A nanobody at the surface of Gp90

A phenylalanine at the end of a helix marked the site on the target, Gp90. Around its ring lay a tyrosine, a few aliphatic side chains and loops bearing acidic residues.

The target sequence was: MRKIESKMCAAIQANIDWQSGNTSVHFDPETGVSVVRLHGNKIAEVSDNDMTIFDGGWQSVTTKSRLNALCDYFCIAGEGVFQKNYKWFVRKFVAESSITGKVYNVEDFTNGYIFA

The starting nanobody sequence was: QVQLVESGGGLVQAGGSLRLSCAASGRTDRVAAMGWFRRAPGKEREFVATILWRLGRIFYTDSVKGRFTISRDHAKNTVSLQMNSLRPEDTAVYYCAAGDRGANYDDPEYYQYWGQGTRVTVSA

Predicted starting complex, target first:
Amino acid sequence: MRKIESKMCAAIQANIDWQSGNTSVHFDPETGVSVVRLHGNKIAEVSDNDMTIFDGGWQSVTTKSRLNALCDYFCIAGEGVFQKNYKWFVRKFVAESSITGKVYNVEDFTNGYIFA
Amino acid sequence: QVQLVESGGGLVQAGGSLRLSCAASGRTDRVAAMGWFRRAPGKEREFVATILWRLGRIFYTDSVKGRFTISRDHAKNTVSLQMNSLRPEDTAVYYCAAGDRGANYDDPEYYQYWGQGTRVTVSA
């Protein structure tokens, strides 16, 4: 996890506003939601019960890195966004198997995908 | 720094119930996950249950599913473990743990903060 991404996640956890370089967090105390922006474009909304992700209009390496840092902090290992054949996918944990360990499902990435 | 204070251990007969509680204080803005591990005499520390602090996702080791319930109280920064239908094999020192990420919920290496432990003894 990059230093900027650790600070981003800490700001969300602390329910505070934060900005560094191209990345910002805005906490709305009325809703309890933190909004994450990269280059001014929304890439995530983090509430008390779920996290909604967006590509911010540009599926860049940096956007994927930020989203994966959020998943690493707020979700579990292996959940996140990856690219295959120039297309983004989401990996989500399904179950623990005694044979294979942690089992994941793969879905197409869509703006507004929810981790809950 | 995060400090964890456990309570609720004791002696109980098989089939009985206990409720453990763990209160977090200090830099709780760094707590992404809280959970319980246990160490039986002569054994290694093993995972019992974890809750991801922000999103509320819950994980249990198989041997306690359906008997133990983990819960959180955001206002008090407290996690609790309700232990029902206790068995002699549940006898252990139970440790509250907190980690700065939710990544590997069942791996004690991913938890930076630990309570002192509270003893649970389940008699036959």
């Amino acid at each position: 996890m990059r230093k900027i991404e650790s600070k981003m996640c800490a700001a969300i956890q602390a329910n505070i506003d934060w900005q560094s370089g191209n990345t910002s967090v805005h906490f709305d105390p009325e809703t309890g939601v933190s909004v994450v922006r990269l280059h001014g474009n929304k890439i995530a909304e983090v509430s008390d019960n779920d996290m909604t992700i967006f590509d911010g209009g540009w599926q860049s390496v940096t956007t994927k890195s930020r989203l994966n840092a959020l998943c690493d902090y707020f979700c579990i290992a292996g959940e996140g966004v990856f690219q295959k054949n120039y297309k983004w996918f989401v990996r989500k944990f399904v179950a623990e198997s005694s044979i294979t360990g942690k089992v994941y499902n793969v879905e197409d990435f869509t703006n507004g995908y929810i981790f809950a | 720094q995060v400090q964890l204070v456990e309570s609720g251990g004791g002696l109980v007969q098989a089939g009985g119930s206990l409720r453990l509680s763990c209160a977090a204080s200090g830099r709780t803005d760094r707590v992404a996950a809280m959970g319980w591990f246990r160490r039986a005499p002569g054994k290694e520390r093993e995972f019992v249950a974890t809750i991801l602090w922000r999103l509320g996702r819950i994980f249990y080791t198989d041997s306690v599913k359906g008997r133990f319930t983990i819960s959180r109280d955001h206002a008090k920064n407290t996690v609790s473990l309700q232990m029902n239908s206790l068995r002699p094999e549940d006898t252990a020192v139970y440790y509250c743990a907190a980690g700065d990420r939710g990544a590997n919920y069942d791996d004690p290496e991913y938890y930076q903060y630990w309570g002192q432990g509270t003893r649970v003894t389940v008699s036959a």

All structures and binding effects described here were predicted by computation, and none was measured in a laboratory. Residues are numbered sequentially along each chain, without an antibody numbering scheme. Each variant was built on the best design so far, called the template, and compared with it.

In the starting model, the binder's CDR2 set Arg54 and Leu55 against that phenylalanine, target Phe74. CDR1 lay beside target Gln13 and Tyr73, while CDR3 paired its backbone with that of target Tyr73 and Ala77.

The first variant, A103R in CDR3, came out far behind in the prediction. Binder Ala103 had rested against target Ala77 and shared a backbone hydrogen bond with it. With arginine there, the model found no reliable placement for the nanobody, so the long, charged side chain may have been hard to accommodate in this template.

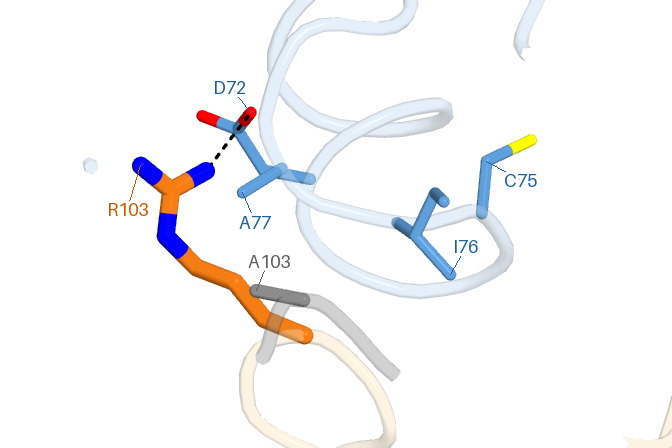
The A103R edit, with the old side chain in gray, the new one in orange, and target Asp72, Cys75, Ile76 and Ala77 in blue. The close-ups each come from a single predicted structure, whose polar contacts are dashed; some don't hold up in repeat predictions, and the text doesn't count them.

With D29W, R54Y and R57H together, predicted affinity was much lower. Binder Asp29 had touched target Ala14, while the two CDR2 arginines, Arg54 and Arg57, had formed salt bridges with target Asp48 and Glu79, respectively. No dependable complex emerged. Removing two positive charges from an acidic neighborhood was a plausible cause, though the three edits could not be separated.

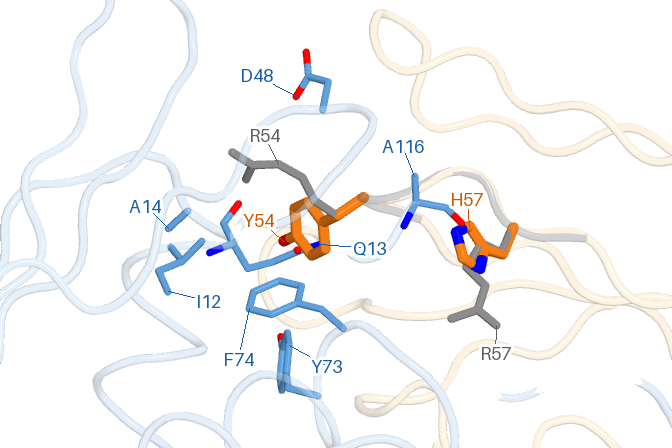
R54Y and R57H, laid onto the template's pose, near target Gln13, Asp48, Phe74 and Ala116.

A variant pairing R54H with G102W was far less likely to bind, by the model. Binder Arg54 had hydrogen-bonded to the target backbone at Ile12, Gly32, Val46 and Ser47, and binder Gly102 to the backbone of target Tyr73. Histidine probably lacked the reach for the former network and tryptophan may have crowded the latter bond, but the pose was too uncertain to tell.

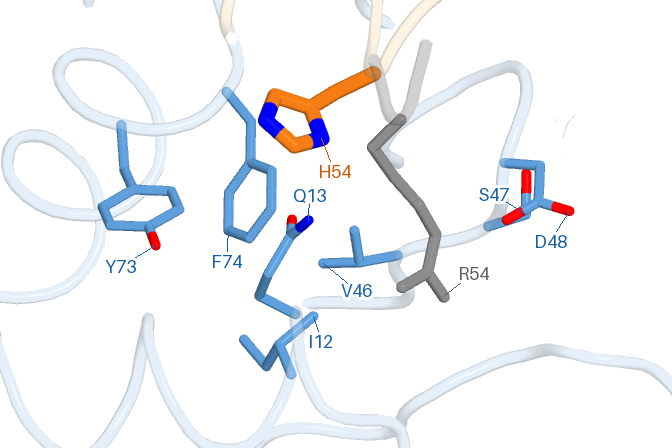
R54H among target Ile12, Val46, Ser47, Asp48 and Phe74.

The combination of D29N, V31N and L55H was expected to reduce affinity sharply. In CDR1, Asp29 had met target Ala14, and Val31 had made a backbone hydrogen bond to target Gln13. Binder Leu55 had nestled against target Asn49, Asp50, Met51 and Phe74. The variant could not be placed with confidence, perhaps because two hydrophobic side chains had become polar at once.

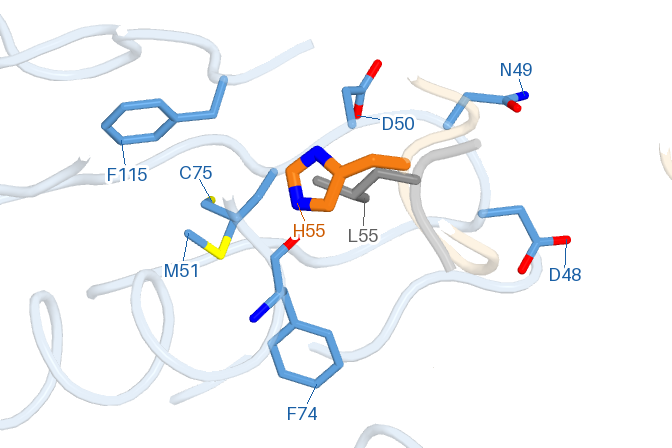
L55H beside target Asn49, Asp50, Met51 and Phe74.

The single edit R54K was expected to enhance affinity. Lysine kept the salt bridge with target Asp48, the hydrogen bond to Asn15 and the packing against Val46 and Phe74. It gave up arginine's hydrogen bonds to the target backbone, and binder Asp29 drew away from target Ala14. Those contacts were apparently dispensable, and a slimmer, flexible cation may have suited the pocket better. This variant became the template.

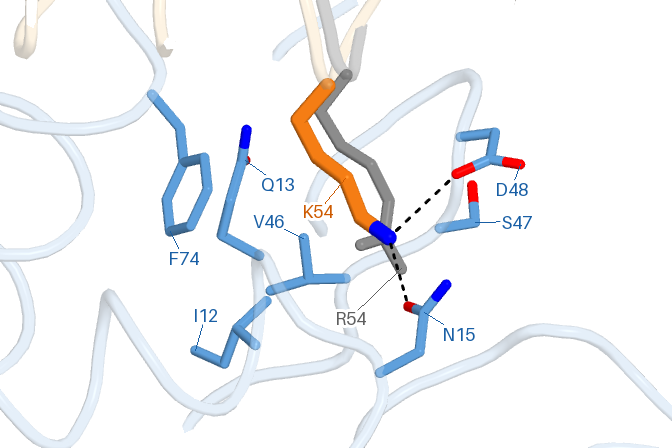
R54K with target Asn15, Val46, Asp48 and Phe74.

G102A in CDR3 left predicted affinity about the same. In the new template, binder Gly102 only grazed target Asp72, Tyr73, Cys75 and Ile76, and alanine made similarly faint contact along that stretch, while binder Leu52 lost its packing against target Ile76. The added methyl group seemed tolerated but unproductive, and glycine was retained.

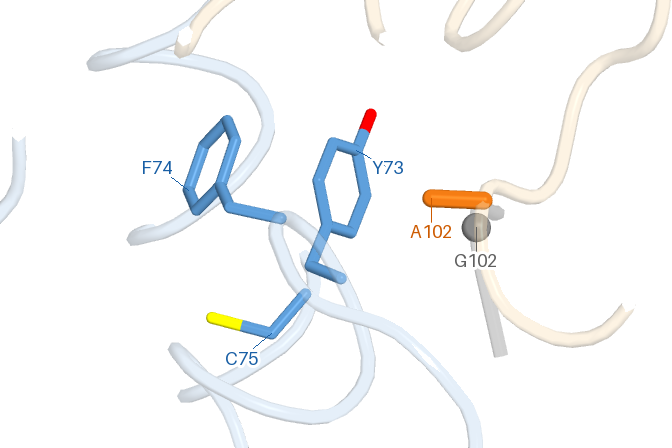
G102A next to target Tyr73, Phe74 and Cys75.

The K54H variant was expected to be a much weaker binder. Histidine still leaned on target Phe74, but the lysine's links to Asn15, Val46 and Asp48 disappeared. Histidine is shorter and mostly uncharged at neutral pH, which suggested that touching the phenylalanine was not enough without a charge reaching the polar groups nearby.

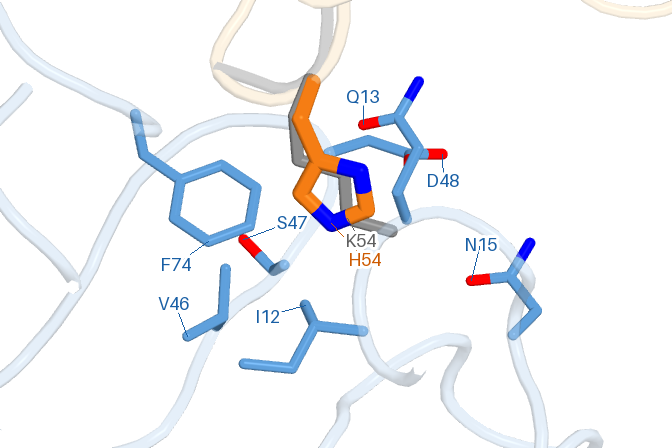
K54H with target Asn15, Val46, Asp48 and Phe74.

For R57Y in CDR2, predicted affinity was far lower. Binder Arg57 had paired with target Glu79 and lain against Ala116, and with tyrosine the model settled on no trustworthy pose. A phenol ring can pack but cannot supply a positive charge, so this isolated edit pointed to the salt bridge as an important anchor.

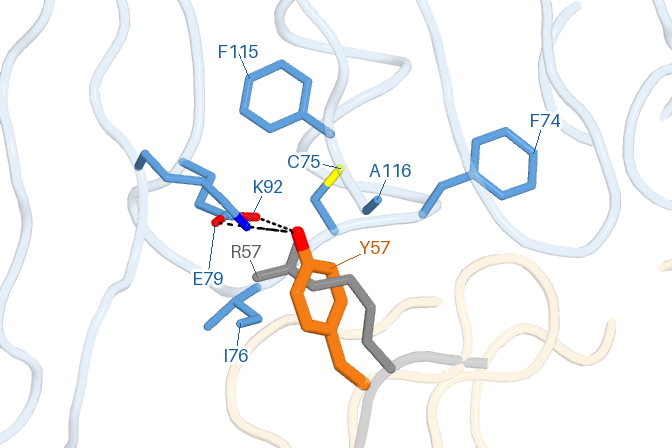
R57Y near target Glu79, Phe115 and Ala116.

D29E, L52V and D100G, made together, came out far behind in the prediction. Binder Leu52 had covered target Cys75 and Ile76, whereas Asp29 had only skimmed target Gln13 and Tyr73, and Asp100 only Tyr73. No convincing complex remained. Valine may have fallen short of the target, or glycine may have loosened CDR3, but no one edit could be blamed.

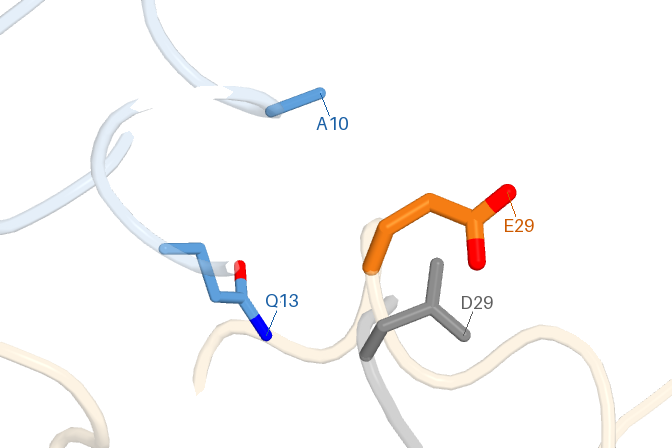
D29E beside target Ala10 and Gln13.

K54Y made the nanobody much less likely to bind, by the model. Where lysine had engaged target Asn15, Val46, Asp48 and Phe74, tyrosine yielded no well-defined arrangement. As with histidine, a rigid, neutral ring seemed a poor substitute for a flexible chain ending in a charge. The template kept Lys54.

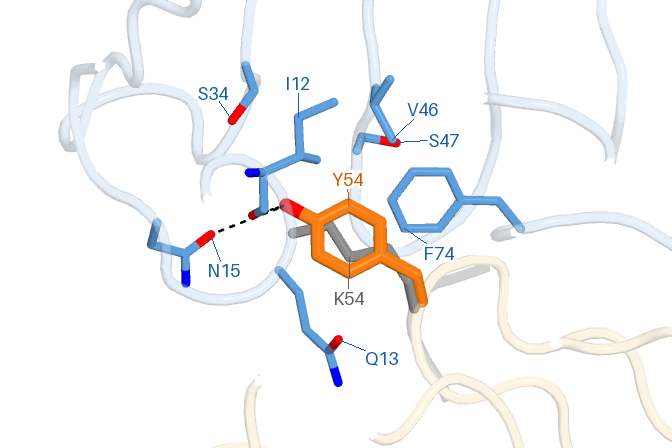
K54Y among target Asn15, Val46, Ser47 and Phe74.

A103R, now made on the Lys54 template, came out ahead in the prediction. Arginine preserved the alanine's packing and backbone hydrogen bond with target Ala77, and it also lay along target Asp72 and formed a salt bridge with it. The same edit had fared badly in the starting design, which differed only at position 54. Lysine there may have let the nanobody sit a little differently, although the contacts did not establish how. Arg103 was carried forward.

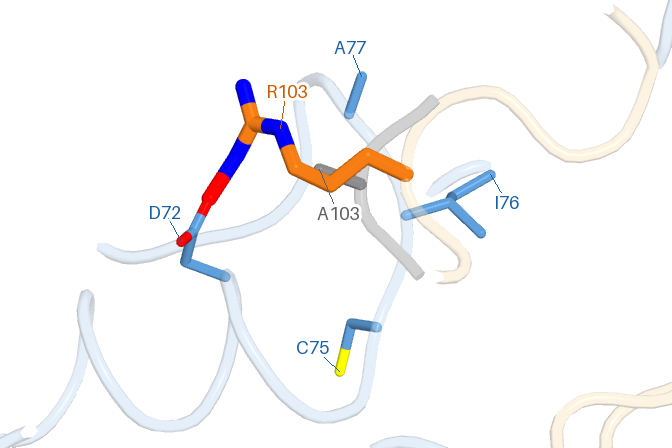
A103R with target Asp72, Cys75, Ile76 and Ala77.

With R30S, A32L and N104Y, predicted affinity was higher. None of the three replaced residues had held a steady contact in the template. Afterward, Leu32 in CDR1 pressed against target Gln13 and Tyr73, and Tyr104 in CDR3 against target Ala77, while Ser30 remained unengaged. The two larger side chains probably buried more surface, though their shares were unknown. All three edits entered the template.

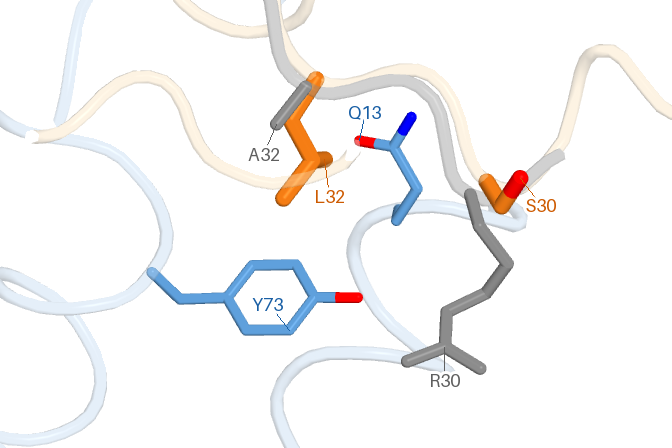
A32L and R30S, shown with target Gln13 and Tyr73.

L52N in CDR2 was expected to reduce affinity. The leucine's packing against target Cys75 was exchanged for a hydrogen bond from asparagine to the backbone of target Phe74. An amide must shed water to enter an interface, and the new bond probably failed to repay both that cost and the lost nonpolar contact. Leu52 stayed.

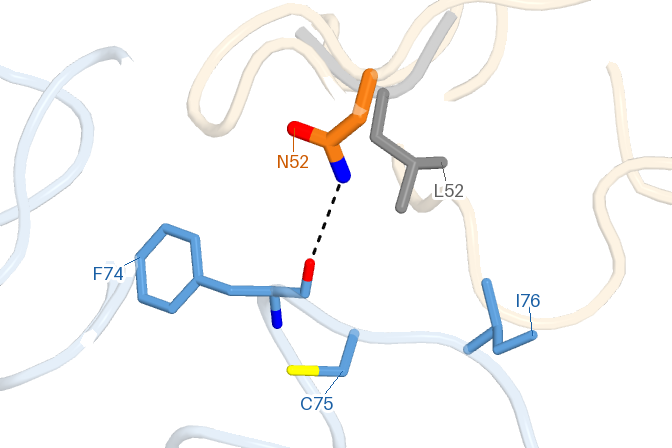
L52N beside target Phe74, Cys75 and Ile76.

The variant carrying W53T and I58T in CDR2 was expected to be a stronger binder. Trp53 had merely brushed target Gln13, and neither Ile58 nor the new threonines made lasting contact. Elsewhere, binder Leu32 gained a contact with target Phe74, and binder Val31 lost its backbone hydrogen bond to target Gln13. The benefit was presumably indirect, perhaps a small resettling of the loops. Both threonines joined the template.

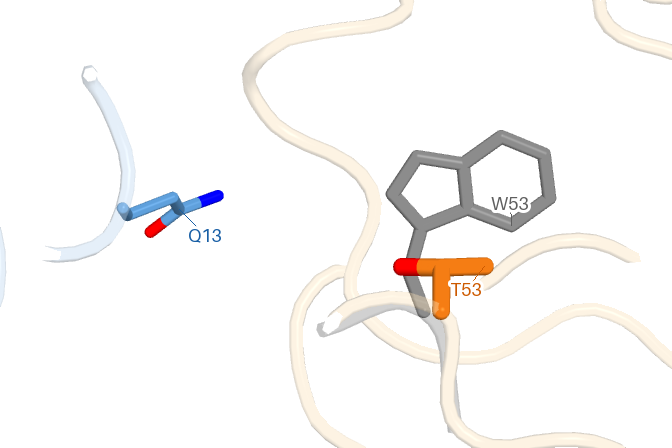
W53T near target Gln13.

R101Y, R103S and Y104S, all in CDR3, gave a much lower predicted affinity. Binder Arg101 had packed against and hydrogen-bonded to target Tyr73, whereas Tyr101 only grazed target Asp72. Ser103 kept the backbone bond to target Ala77 and touched Ile76, but the salt bridge with Asp72 was gone. Ser104 no longer reached target Ala77, and binder Leu32 slipped off target Phe74. Backbone pairing apparently could not offset these combined losses.

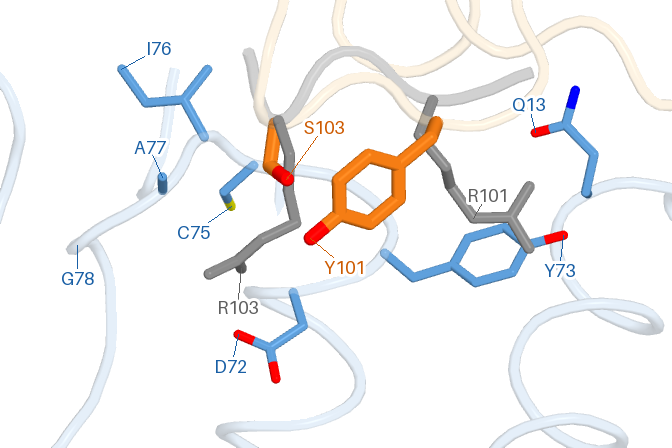
R103S and R101Y with target Asp72, Tyr73, Ile76 and Ala77.

By the model, a variant with L32S, L55I and R57H was far less likely to bind. Binder Leu32 had covered target Gln13, Tyr73 and Phe74, Leu55 had covered Asp50, Met51 and Phe74, and Arg57 had paired with Glu79. The new pose was unreliable. Disturbed packing around the phenylalanine and the missing charge could each have contributed.

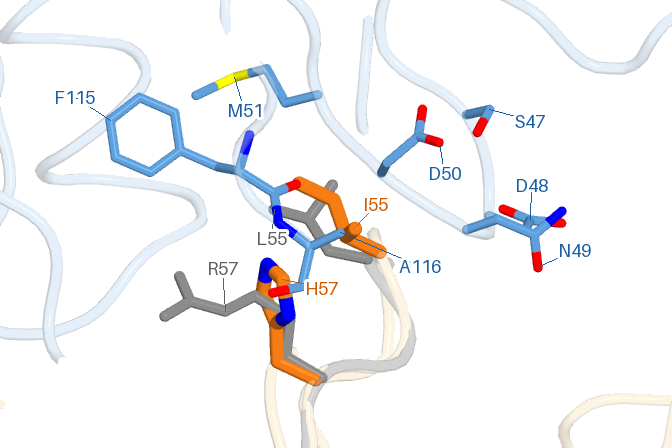
L55I and R57H, laid onto the template's pose, near target Asp50, Met51, Phe115 and Ala116.

Together, G56D, R57Y and R101V were expected to reduce affinity greatly. Binder Gly56 had lain just within reach of target Asp48, so aspartate there risked repulsion, while the other edits removed the arginines that had held target Glu79 and Tyr73. The model gave no credible complex. R57Y alone had been very costly in an earlier template, so the part played by the other two edits remained unclear.

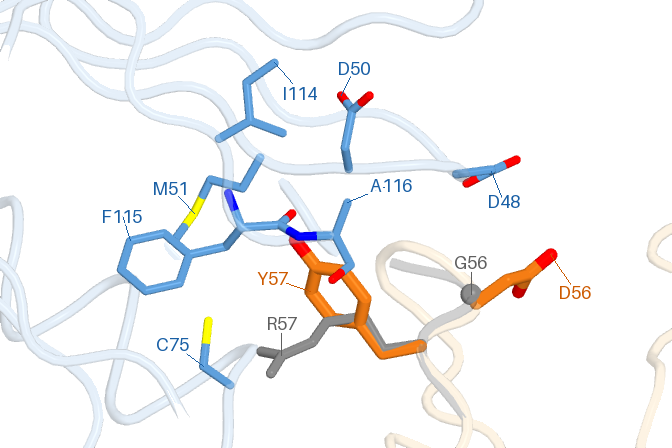
R57Y and G56D, laid onto the template's pose, near target Asp48, Asp50, Met51 and Ala116.

The best design overall carried R30S, A32L, W53T, R54K, I58T, A103R and N104Y. It came out far ahead of the starting nanobody in the prediction, and its interface was modelled with confidence.

Its sequence was: QVQLVESGGGLVQAGGSLRLSCAASGRTDSVLAMGWFRRAPGKEREFVATILTKLGRTFYTDSVKGRFTISRDHAKNTVSLQMNSLRPEDTAVYYCAAGDRGRYYDDPEYYQYWGQGTRVTVSA

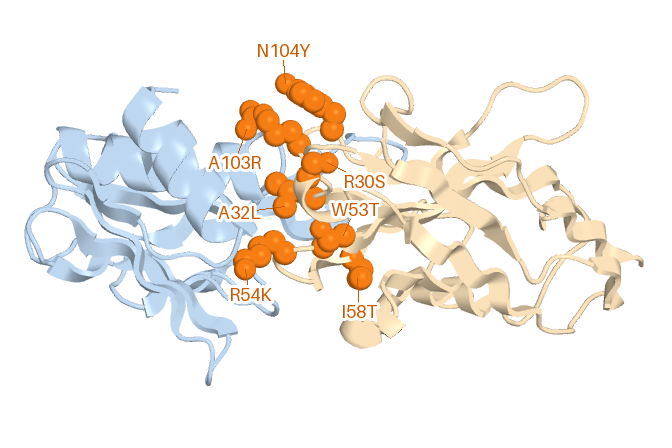
The whole final complex, with the target in pale blue, the binder in pale orange and the side chains that differ from the start as orange spheres.

Against this site, the predictions favored hydrophobic packing around target Phe74 and Cys75, flanked by flexible positive side chains that reached the target's acids. Binder Lys54 served target Asp48 better than arginine did, Arg57 met Glu79, and Arg103 met Asp72, although that edit helped only once Lys54 was present. Leucines at binder positions 32, 52 and 55 supplied the packing, with only Leu52 tested in isolation. In CDR3, Arg101 engaged target Tyr73 and Tyr104 covered Ala77. Binder Phe59 and Tyr105 lay against target Ile76, and Asp106 paired with target Lys102, but these three were never varied.

The predictions argued against neutral rings in place of the charges at binder positions 54 and 57, and against trading Leu52 for a polar amide. With less certainty about the individual edits, they also warned against disturbing the leucines beside target Phe74 or replacing the contacting CDR3 side chains at positions 101, 103 and 104 together.